Side-chain substitutions in a minibinder against a Xanthomonas integrase domain

The target is the integrase SAM-like N-terminal domain-containing protein from Xanthomonas.

Target sequence: MTLSALIDRYVKDLGKFRPMSATRGNLKRCEESLGEREVTTLTGQDILTHIGQRKAGPATVTIELGFLDEVLAAGRSLWSMTIPDVATATRPVLRRAGAIAKPVSATGGRRRRSWTT

Starting binder sequence: MEEVTLEELQELLDEFQAEVAKDDPYADDPKIEEYIREGIAVWEAIKGRGEEEFSPRELRRLYYGLRRAFRRFRERMRRRRQ

Predicted starting complex, target first:
Amino acid sequence: MTLSALIDRYVKDLGKFRPMSATRGNLKRCEESLGEREVTTLTGQDILTHIGQRKAGPATVTIELGFLDEVLAAGRSLWSMTIPDVATATRPVLRRAGAIAKPVSATGGRRRRSWTT
Amino acid sequence: MEEVTLEELQELLDEFQAEVAKDDPYADDPKIEEYIREGIAVWEAIKGRGEEEFSPRELRRLYYGLRRAFRRFRERMRRRRQ
């Protein structure tokens, strides 16, 4: 199953429960770049290559990878597919390299209160 | 004064993320990046969790913080288009 086919299935099956405009919009660039790839063979290099070609800020890329991660996770959990955990596994490395946005820190950020802790 | 549900917070987050997807925000606009990061922080705080994992105060704080970030995002994007 290609990534495009998995995204279509995700939107079709889960779109019955909630609007999918954010999902479709934030997966558009991944689909353009990686849509023809078989999801079972995705690699961290595929993610890195896509990000290297993406002309958007780190925060936008972070959202896009978050949606990709949700679709791949749905393939694993809802449809029992054997999909490599490339998006989640590469995220910390990509964050340190500055390719995706760093989280807001409770101790080092501009804000003293943290909604993540 | 009104209580905020996790569903209402998720709905607002969905709206913000859909707006981000409509425009391809410029990488060199630090304010746009800041507002999107605030939305990411809310998403990370609620992802995969149920209503019972949040206090009412925490949900209100997340909701109004996100609403402010979303409003500022929309205002700045509108100015850039003009």

Every structure and every effect on binding described here is predicted by computation, not measured.

1. The substitution A27→S alters a binder loop residue that grazes the target's A56 and G57. Predicted binding is essentially unchanged, and the starting design remains the reference. Serine makes the same faint contacts, so its hydroxyl apparently adds little in this pose.

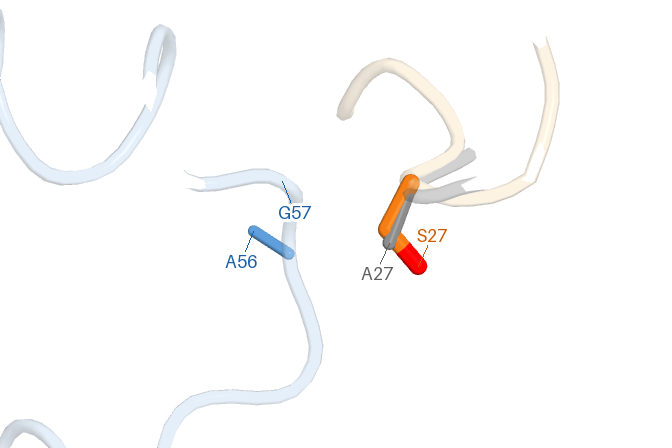
A27→S beside the target's A56 and G57, with the old side chain gray, the new one orange and target residues blue. Here and below, any dashes link polar atoms that lie close in one sampled model; the text counts only contacts that most of the models share.

2. In helix 1, Q17→F replaces a glutamine that lies against the target's F67 and hydrogen-bonds through its backbone to the target's N26. This mutant is predicted to bind better and becomes the reference. Phenylalanine keeps both contacts and also reaches the target's I63, which binder V20 ceases to touch. An aromatic ring probably covers this hydrophobic patch more fully than an amide.

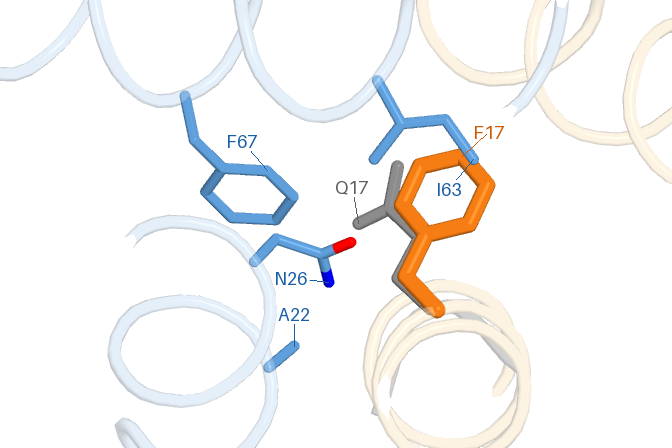
Q17→F with the target's A22, N26, I63 and F67.

3. E38→D shortens a helix 2 side chain that only brushes the target's V104. The modelled interaction is about as strong as before, and the reference stands. Aspartate has no lasting target contact, which suggests that the original one matters little.

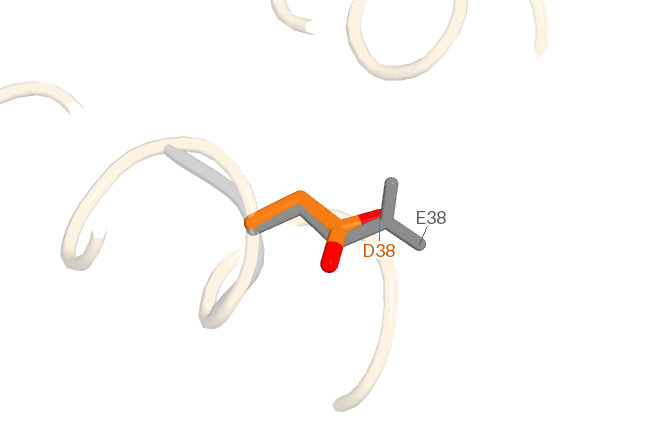
E38→D, with the old binder superposed on the new pose and no target residue near enough to show.

4. This mutant combines A18→P, A21→S, A41→R and G65→K. In helix 1, A18 rests on the target's A22, and A21 on its G25 and N26. A41 in helix 2 meets the target's V104 and A106, while G65 in helix 3 skims its T107. The result is a large predicted loss, with no reliable bound pose, and the set is discarded. Proline may disrupt helix 1, or the larger side chains may crowd the interface, but their effects cannot be separated.

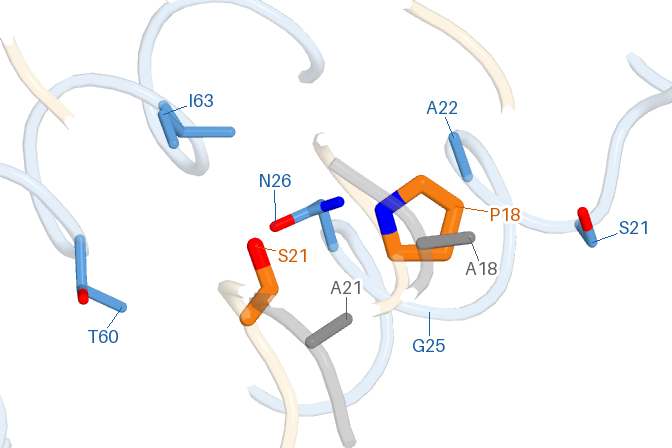
A21→S and A18→P, overlaid on the reference pose, near the target's A22, G25 and N26.

5. F17→L puts an aliphatic side chain in place of the ring that contacts the target's I63 and F67. The mutant is predicted to bind far more weakly and is set aside. No dependable pose emerges. Since glutamine supports a pose here, hydrophobicity alone cannot be the requirement; leucine's branched shape may fit the patch poorly.

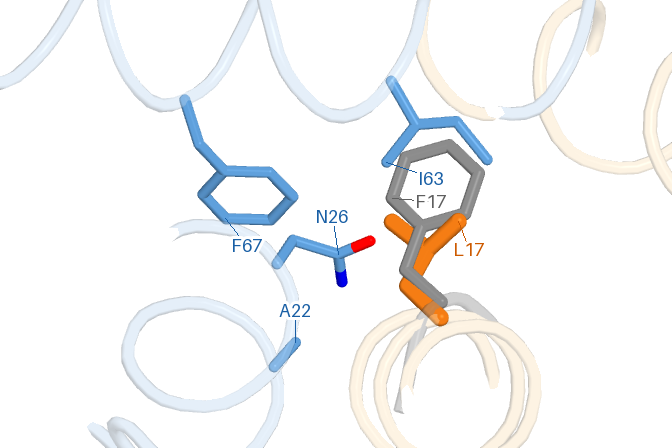
F17→L with the target's N26, I63 and F67.

6. A27→S returns alongside D28→Q, I36→T and A45→D. Binder A27 lightly touches the target's A56, G57 and P58, and I36 in helix 2 lies on its A59 and I63; loop residue D28 and helix 2 residue A45 have no steady partner. Together the substitutions give a predicted gain, and all four enter the reference.

The pose shifts: S27 hydrogen-bonds to the backbone of the target's G57, Q28 settles against its A56, and binder E33 gains contact with its P58. T36 retains isoleucine's partners, and D45 grazes the target's S105. A closer fit between the two proteins' loops plausibly explains the gain, although no single substitution can be credited, and A27→S alone was neutral.

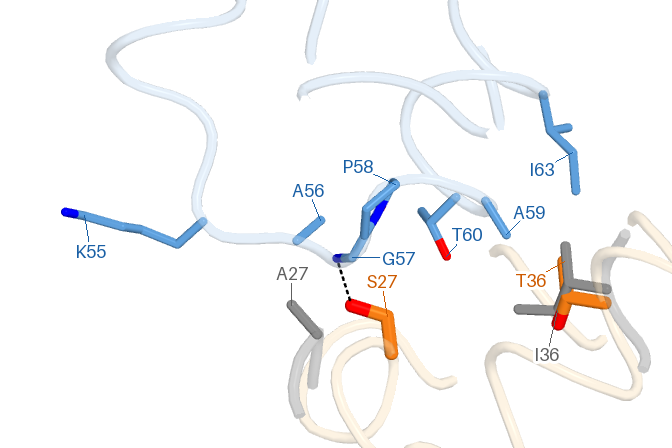
I36→T and A27→S with the target's A56, G57, P58, A59 and I63.

7. The next mutant carries D14→E, S27→P, I40→T and A41→R. Binder D14 in helix 1 forms a salt bridge with the target's R18, and S27 bonds to its G57. In helix 2, I40 covers the target's A59, T62 and I63, and A41 touches its V104. The modelled interaction gets much weaker, so the reference is retained.

E14 and P27 touch the target's A22 and A56, respectively, but the salt bridge and hydrogen bond are gone. Although T40 and R41 keep their partners, binder Q28, T36 and R37 lose the target's A56, I63 and A101, respectively. The damage seems spread across the interface.

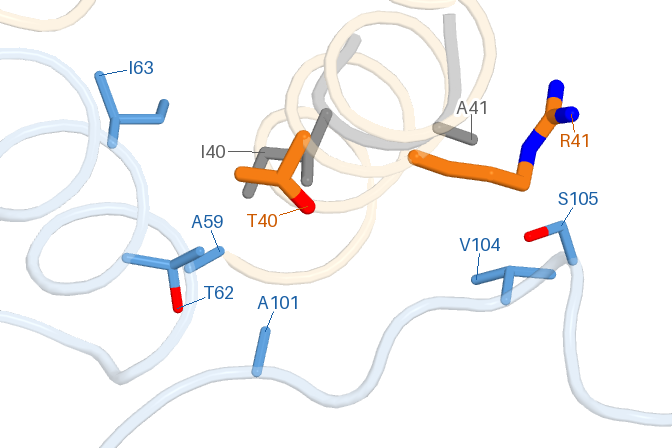
I40→T and A41→R with the target's A59, T62, I63 and V104.

8. D14→F, E33→N, R37→I and D45→Y are made together. D14 pairs with the target's R18. Along helix 2, E33 contacts the target's P58 and A59 and bonds to the A59 backbone, R37 leans on its A101, and D45 brushes its S105. There is no clear predicted gain or loss, and none is adopted.

N33 preserves the hydrogen bond and the P58 contact, and I37 still meets A101. F14 reaches the target's A22 and F67, and Y45 its T107. This new packing may offset the loss of the salt bridge and of a hydrogen bond from binder W43 to the target's E70.

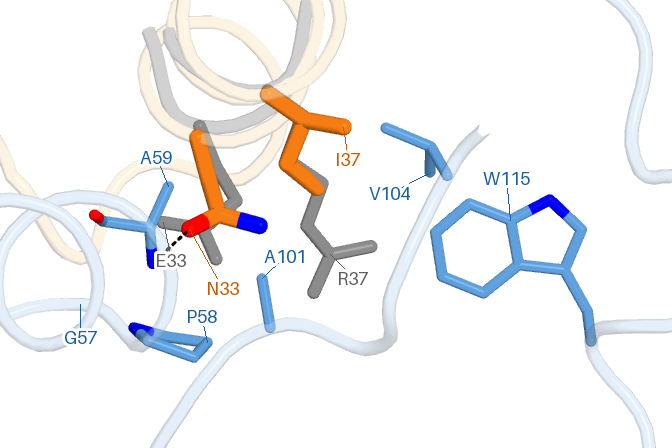
R37→I and E33→N with the target's P58, A59 and A101.

9. E33→D trims one methylene from the residue lying against the target's P58 and A59. Predicted binding holds level, leaving the reference in place. Aspartate still bonds to the A59 backbone but gives up the packing, and binder T36 loses the target's I63. As with asparagine, the retained hydrogen bond may matter more than side-chain length.

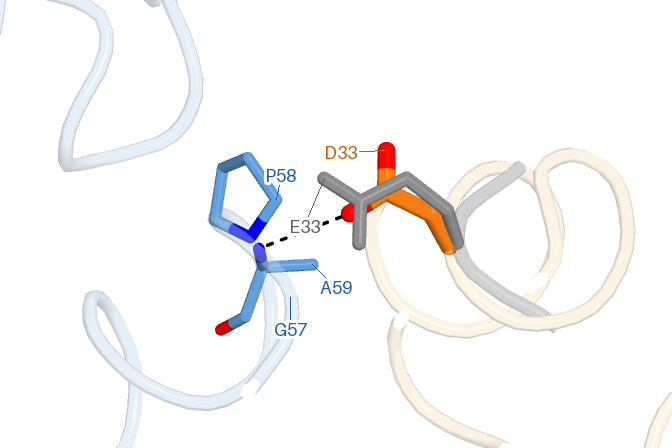
E33→D with the target's G57, P58 and A59.

10. F17→R exchanges the ring on the target's I63 and F67 for a long, charged side chain. A large predicted loss follows, and phenylalanine stays. The mutant has no credible pose, perhaps because a charge is costly to bury on a patch that accepts neutral glutamine.

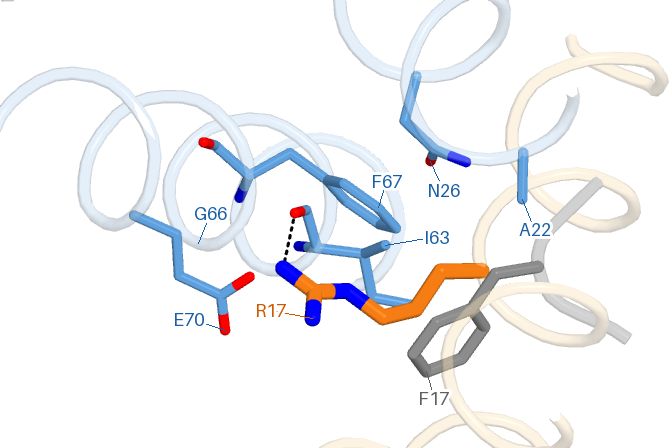
F17→R with the target's I63, G66, F67 and E70.

11. S27→G removes the loop side chain that bonds to the backbone of the target's G57. This mutant is predicted to bind much worse and is dropped. Its placement is uncertain. Alanine supported a pose in earlier designs without that bond, so glycine's added flexibility may also be responsible.

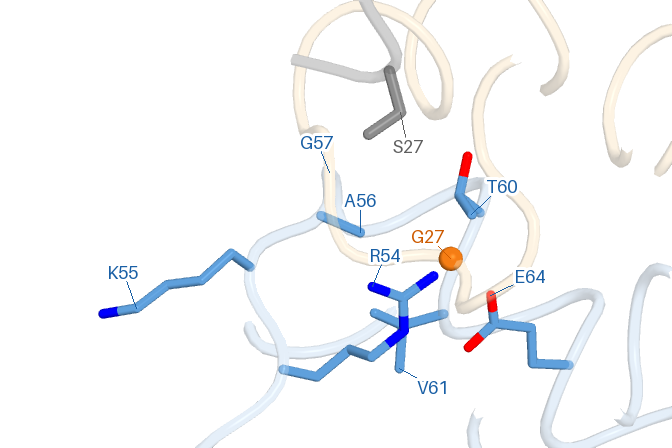
S27→G, overlaid on the reference pose, near the target's A56, G57 and T60.

12. Q28→D, E33→M, I40→E and K47→R form the next set. Q28 contacts the target's A56, E33 its P58 and A59, and I40 its A59, T62 and I63; loop residue K47 just reaches its E70. The modelled interaction weakens sharply, and the reference is kept. No convincing pose is found. Glutamate at 40 would bring charge onto a largely nonpolar surface, and methionine at 33 is a poor hydrogen-bond partner, but neither is tested alone.

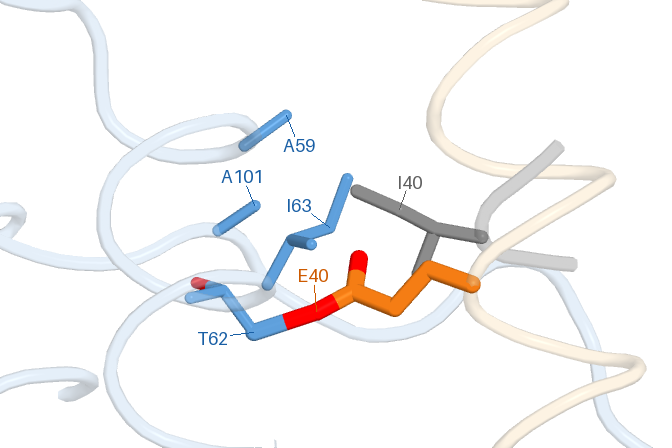
I40→E with the target's A59, T62, I63 and A101.

13. R79→A truncates a helix 3 residue with no steady target contact. The mutant is predicted to bind about as well, and the reference continues. Alanine is likewise out of contact. Binder T36 loses the target's I63, and W43 its bond to the target's E70, at no evident cost.

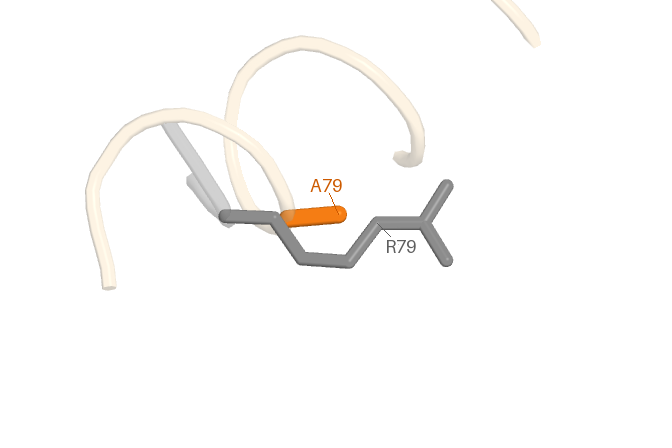
R79→A, with no target residue near enough to show.

14. E75→R reverses a charge on helix 3, again at a position without a stable target partner. Predicted binding hardly moves, so glutamate is retained. Arginine finds no partner either, which probably explains the tolerance, although binder E33 slips off the target's P58.

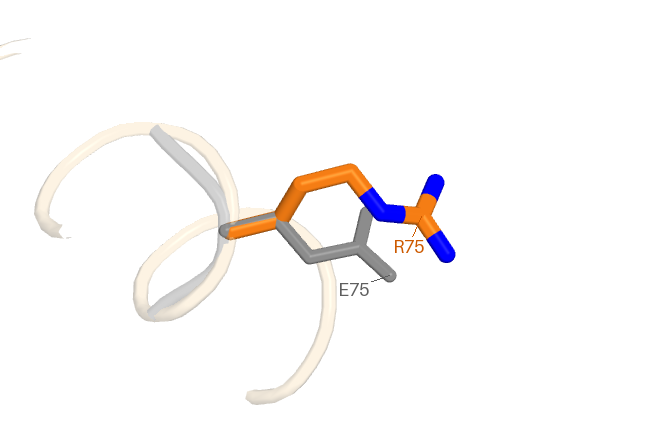
E75→R, with no target residue within drawing range.

15. W43→I replaces the helix 2 tryptophan that spans the target's I63, G66, F67 and E70 and hydrogen-bonds to E70. The mutant is predicted to bind far more weakly and is not kept. It yields no trustworthy pose. Because mutants 8 and 13 lose the hydrogen bond harmlessly, the broad indole surface is probably what isoleucine fails to replace.

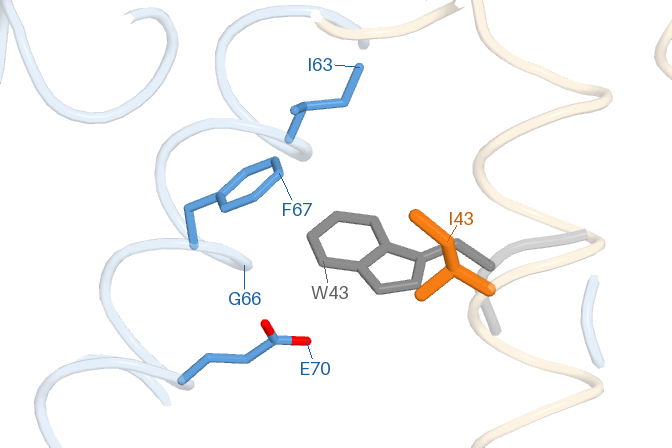
W43→I, overlaid on the reference pose, with the target's I63, G66, F67 and E70.

16. A18→Y enlarges the helix 1 residue that rests on the target's A22. The predicted loss is large, and alanine remains. The binder cannot be placed reliably, most likely because the helices approach too closely here to admit a ring.

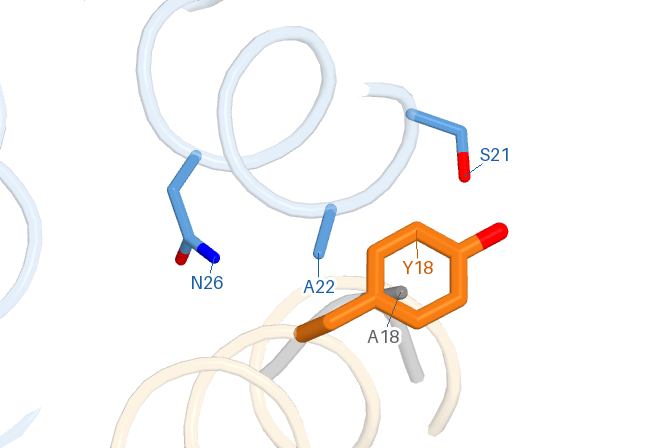
A18→Y with the target's S21, A22 and N26.

17. This mutant has D14→W, D24→Y, S27→V and D45→T. D14 forms a salt bridge with the target's R18, and loop residue D24 with its R29 and R54, despite the nearby negative charge of its E64. S27 bonds to the target's G57, and D45 skims its S105. The combination is predicted to bind much worse and is rejected.

In a shifted pose, W14 lies on the target's R18 and F67, and Y24 on its R29, while V27 and T45 make no steady contact. Binder Q28, E33 and T36 also lose packing. Removing the loop's polar anchors is a likely cause, since mutant 8 tolerates an aromatic residue at 14.

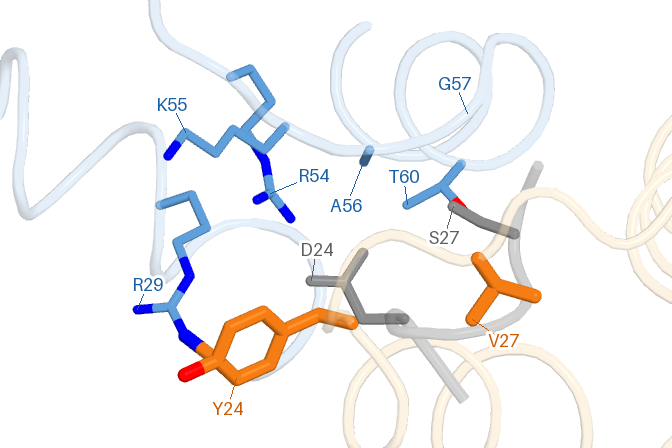
D24→Y and S27→V with the target's R29, R54, A56 and G57.

18. Q10→R and V20→P in helix 1 accompany E33→I and E44→T in helix 2. Q10 grazes the target's R18, V20 touches its I63, E33 engages its P58 and A59, and E44 has no regular partner. The modelled interaction becomes far weaker, and the reference is unchanged. No pose is well defined. Proline could distort helix 1, and isoleucine cannot form a side-chain hydrogen bond at 33, but the cause remains unresolved.

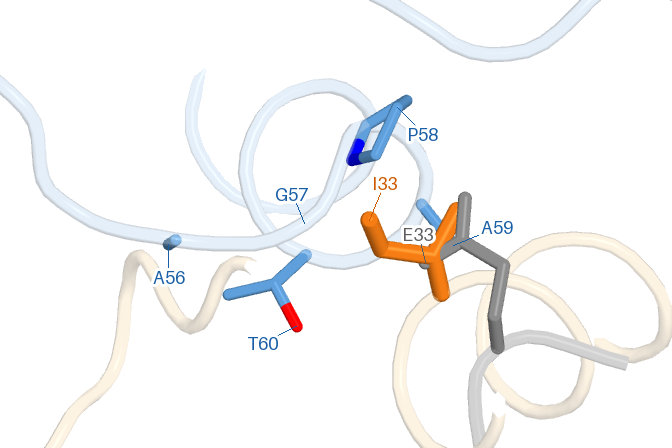
E33→I, overlaid on the reference pose, with the target's G57, P58 and A59.

19. A41→Y introduces a ring where helix 2 meets the target's V104. This brings a large predicted loss and is not carried forward. Tyrosine only skims the target's A101, K102 and V104, while binder Q28 and E33 lose the target's A56 and P58. Its bulk may displace the helix, consistent with the predicted losses of both mutants carrying arginine here.

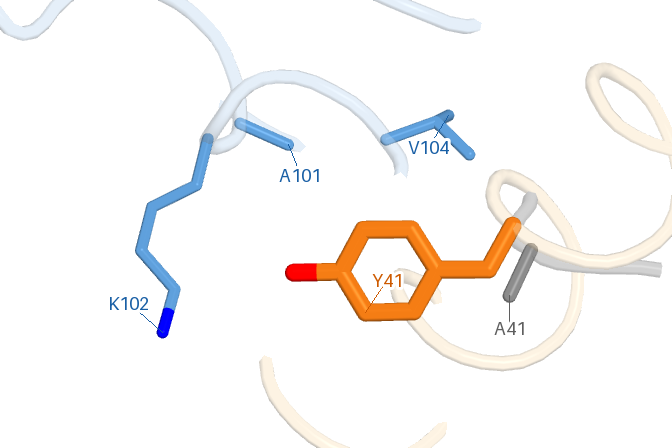
A41→Y with the target's A101, K102 and V104.

The best design is mutant 6, which carries Q17→F, A27→S, D28→Q, I36→T and A45→D. It is predicted to bind far more tightly than the starting design, with a confidently modelled interface.

Final binder sequence: MEEVTLEELQELLDEFFAEVAKDDPYSQDPKIEEYTREGIAVWEDIKGRGEEEFSPRELRRLYYGLRRAFRRFRERMRRRRQ

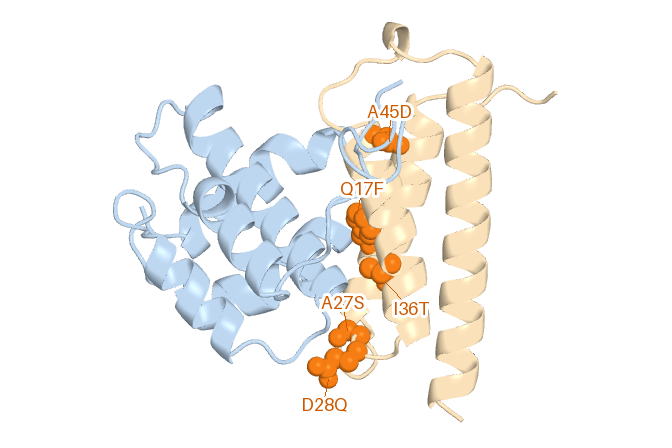
The final complex, with the target pale blue, the binder pale orange and side chains that differ from the start as orange spheres.

The predictions favor aromatic residues at binder positions 17 and 43, covering the target's I63 and F67, with V20, T36 and I40 extending the packing around its I63 and A59. They favor small residues at 18 and 41, against the target's A22 and V104. A21 similarly lies close to the target's G25 and N26, though it is never varied alone.

Along the target's R54 to A59 stretch, the favored binder is polar: D24 pairs with R54 and the nearby R29, S27 bonds to the G57 backbone, and Q28 rests on A56. At binder position 33, glutamate, aspartate and asparagine all bond to the target's A59 backbone. Positions 14, 37, 38, 45, 75 and 79 appear more permissive.

The clearest substitutions to avoid are leucine or arginine at 17, isoleucine at 43, tyrosine at 18 or 41, and glycine at 27. Prolines at the interface, charge at 40 and removal of D24 are also suspect, although their predicted losses come only from combined substitutions.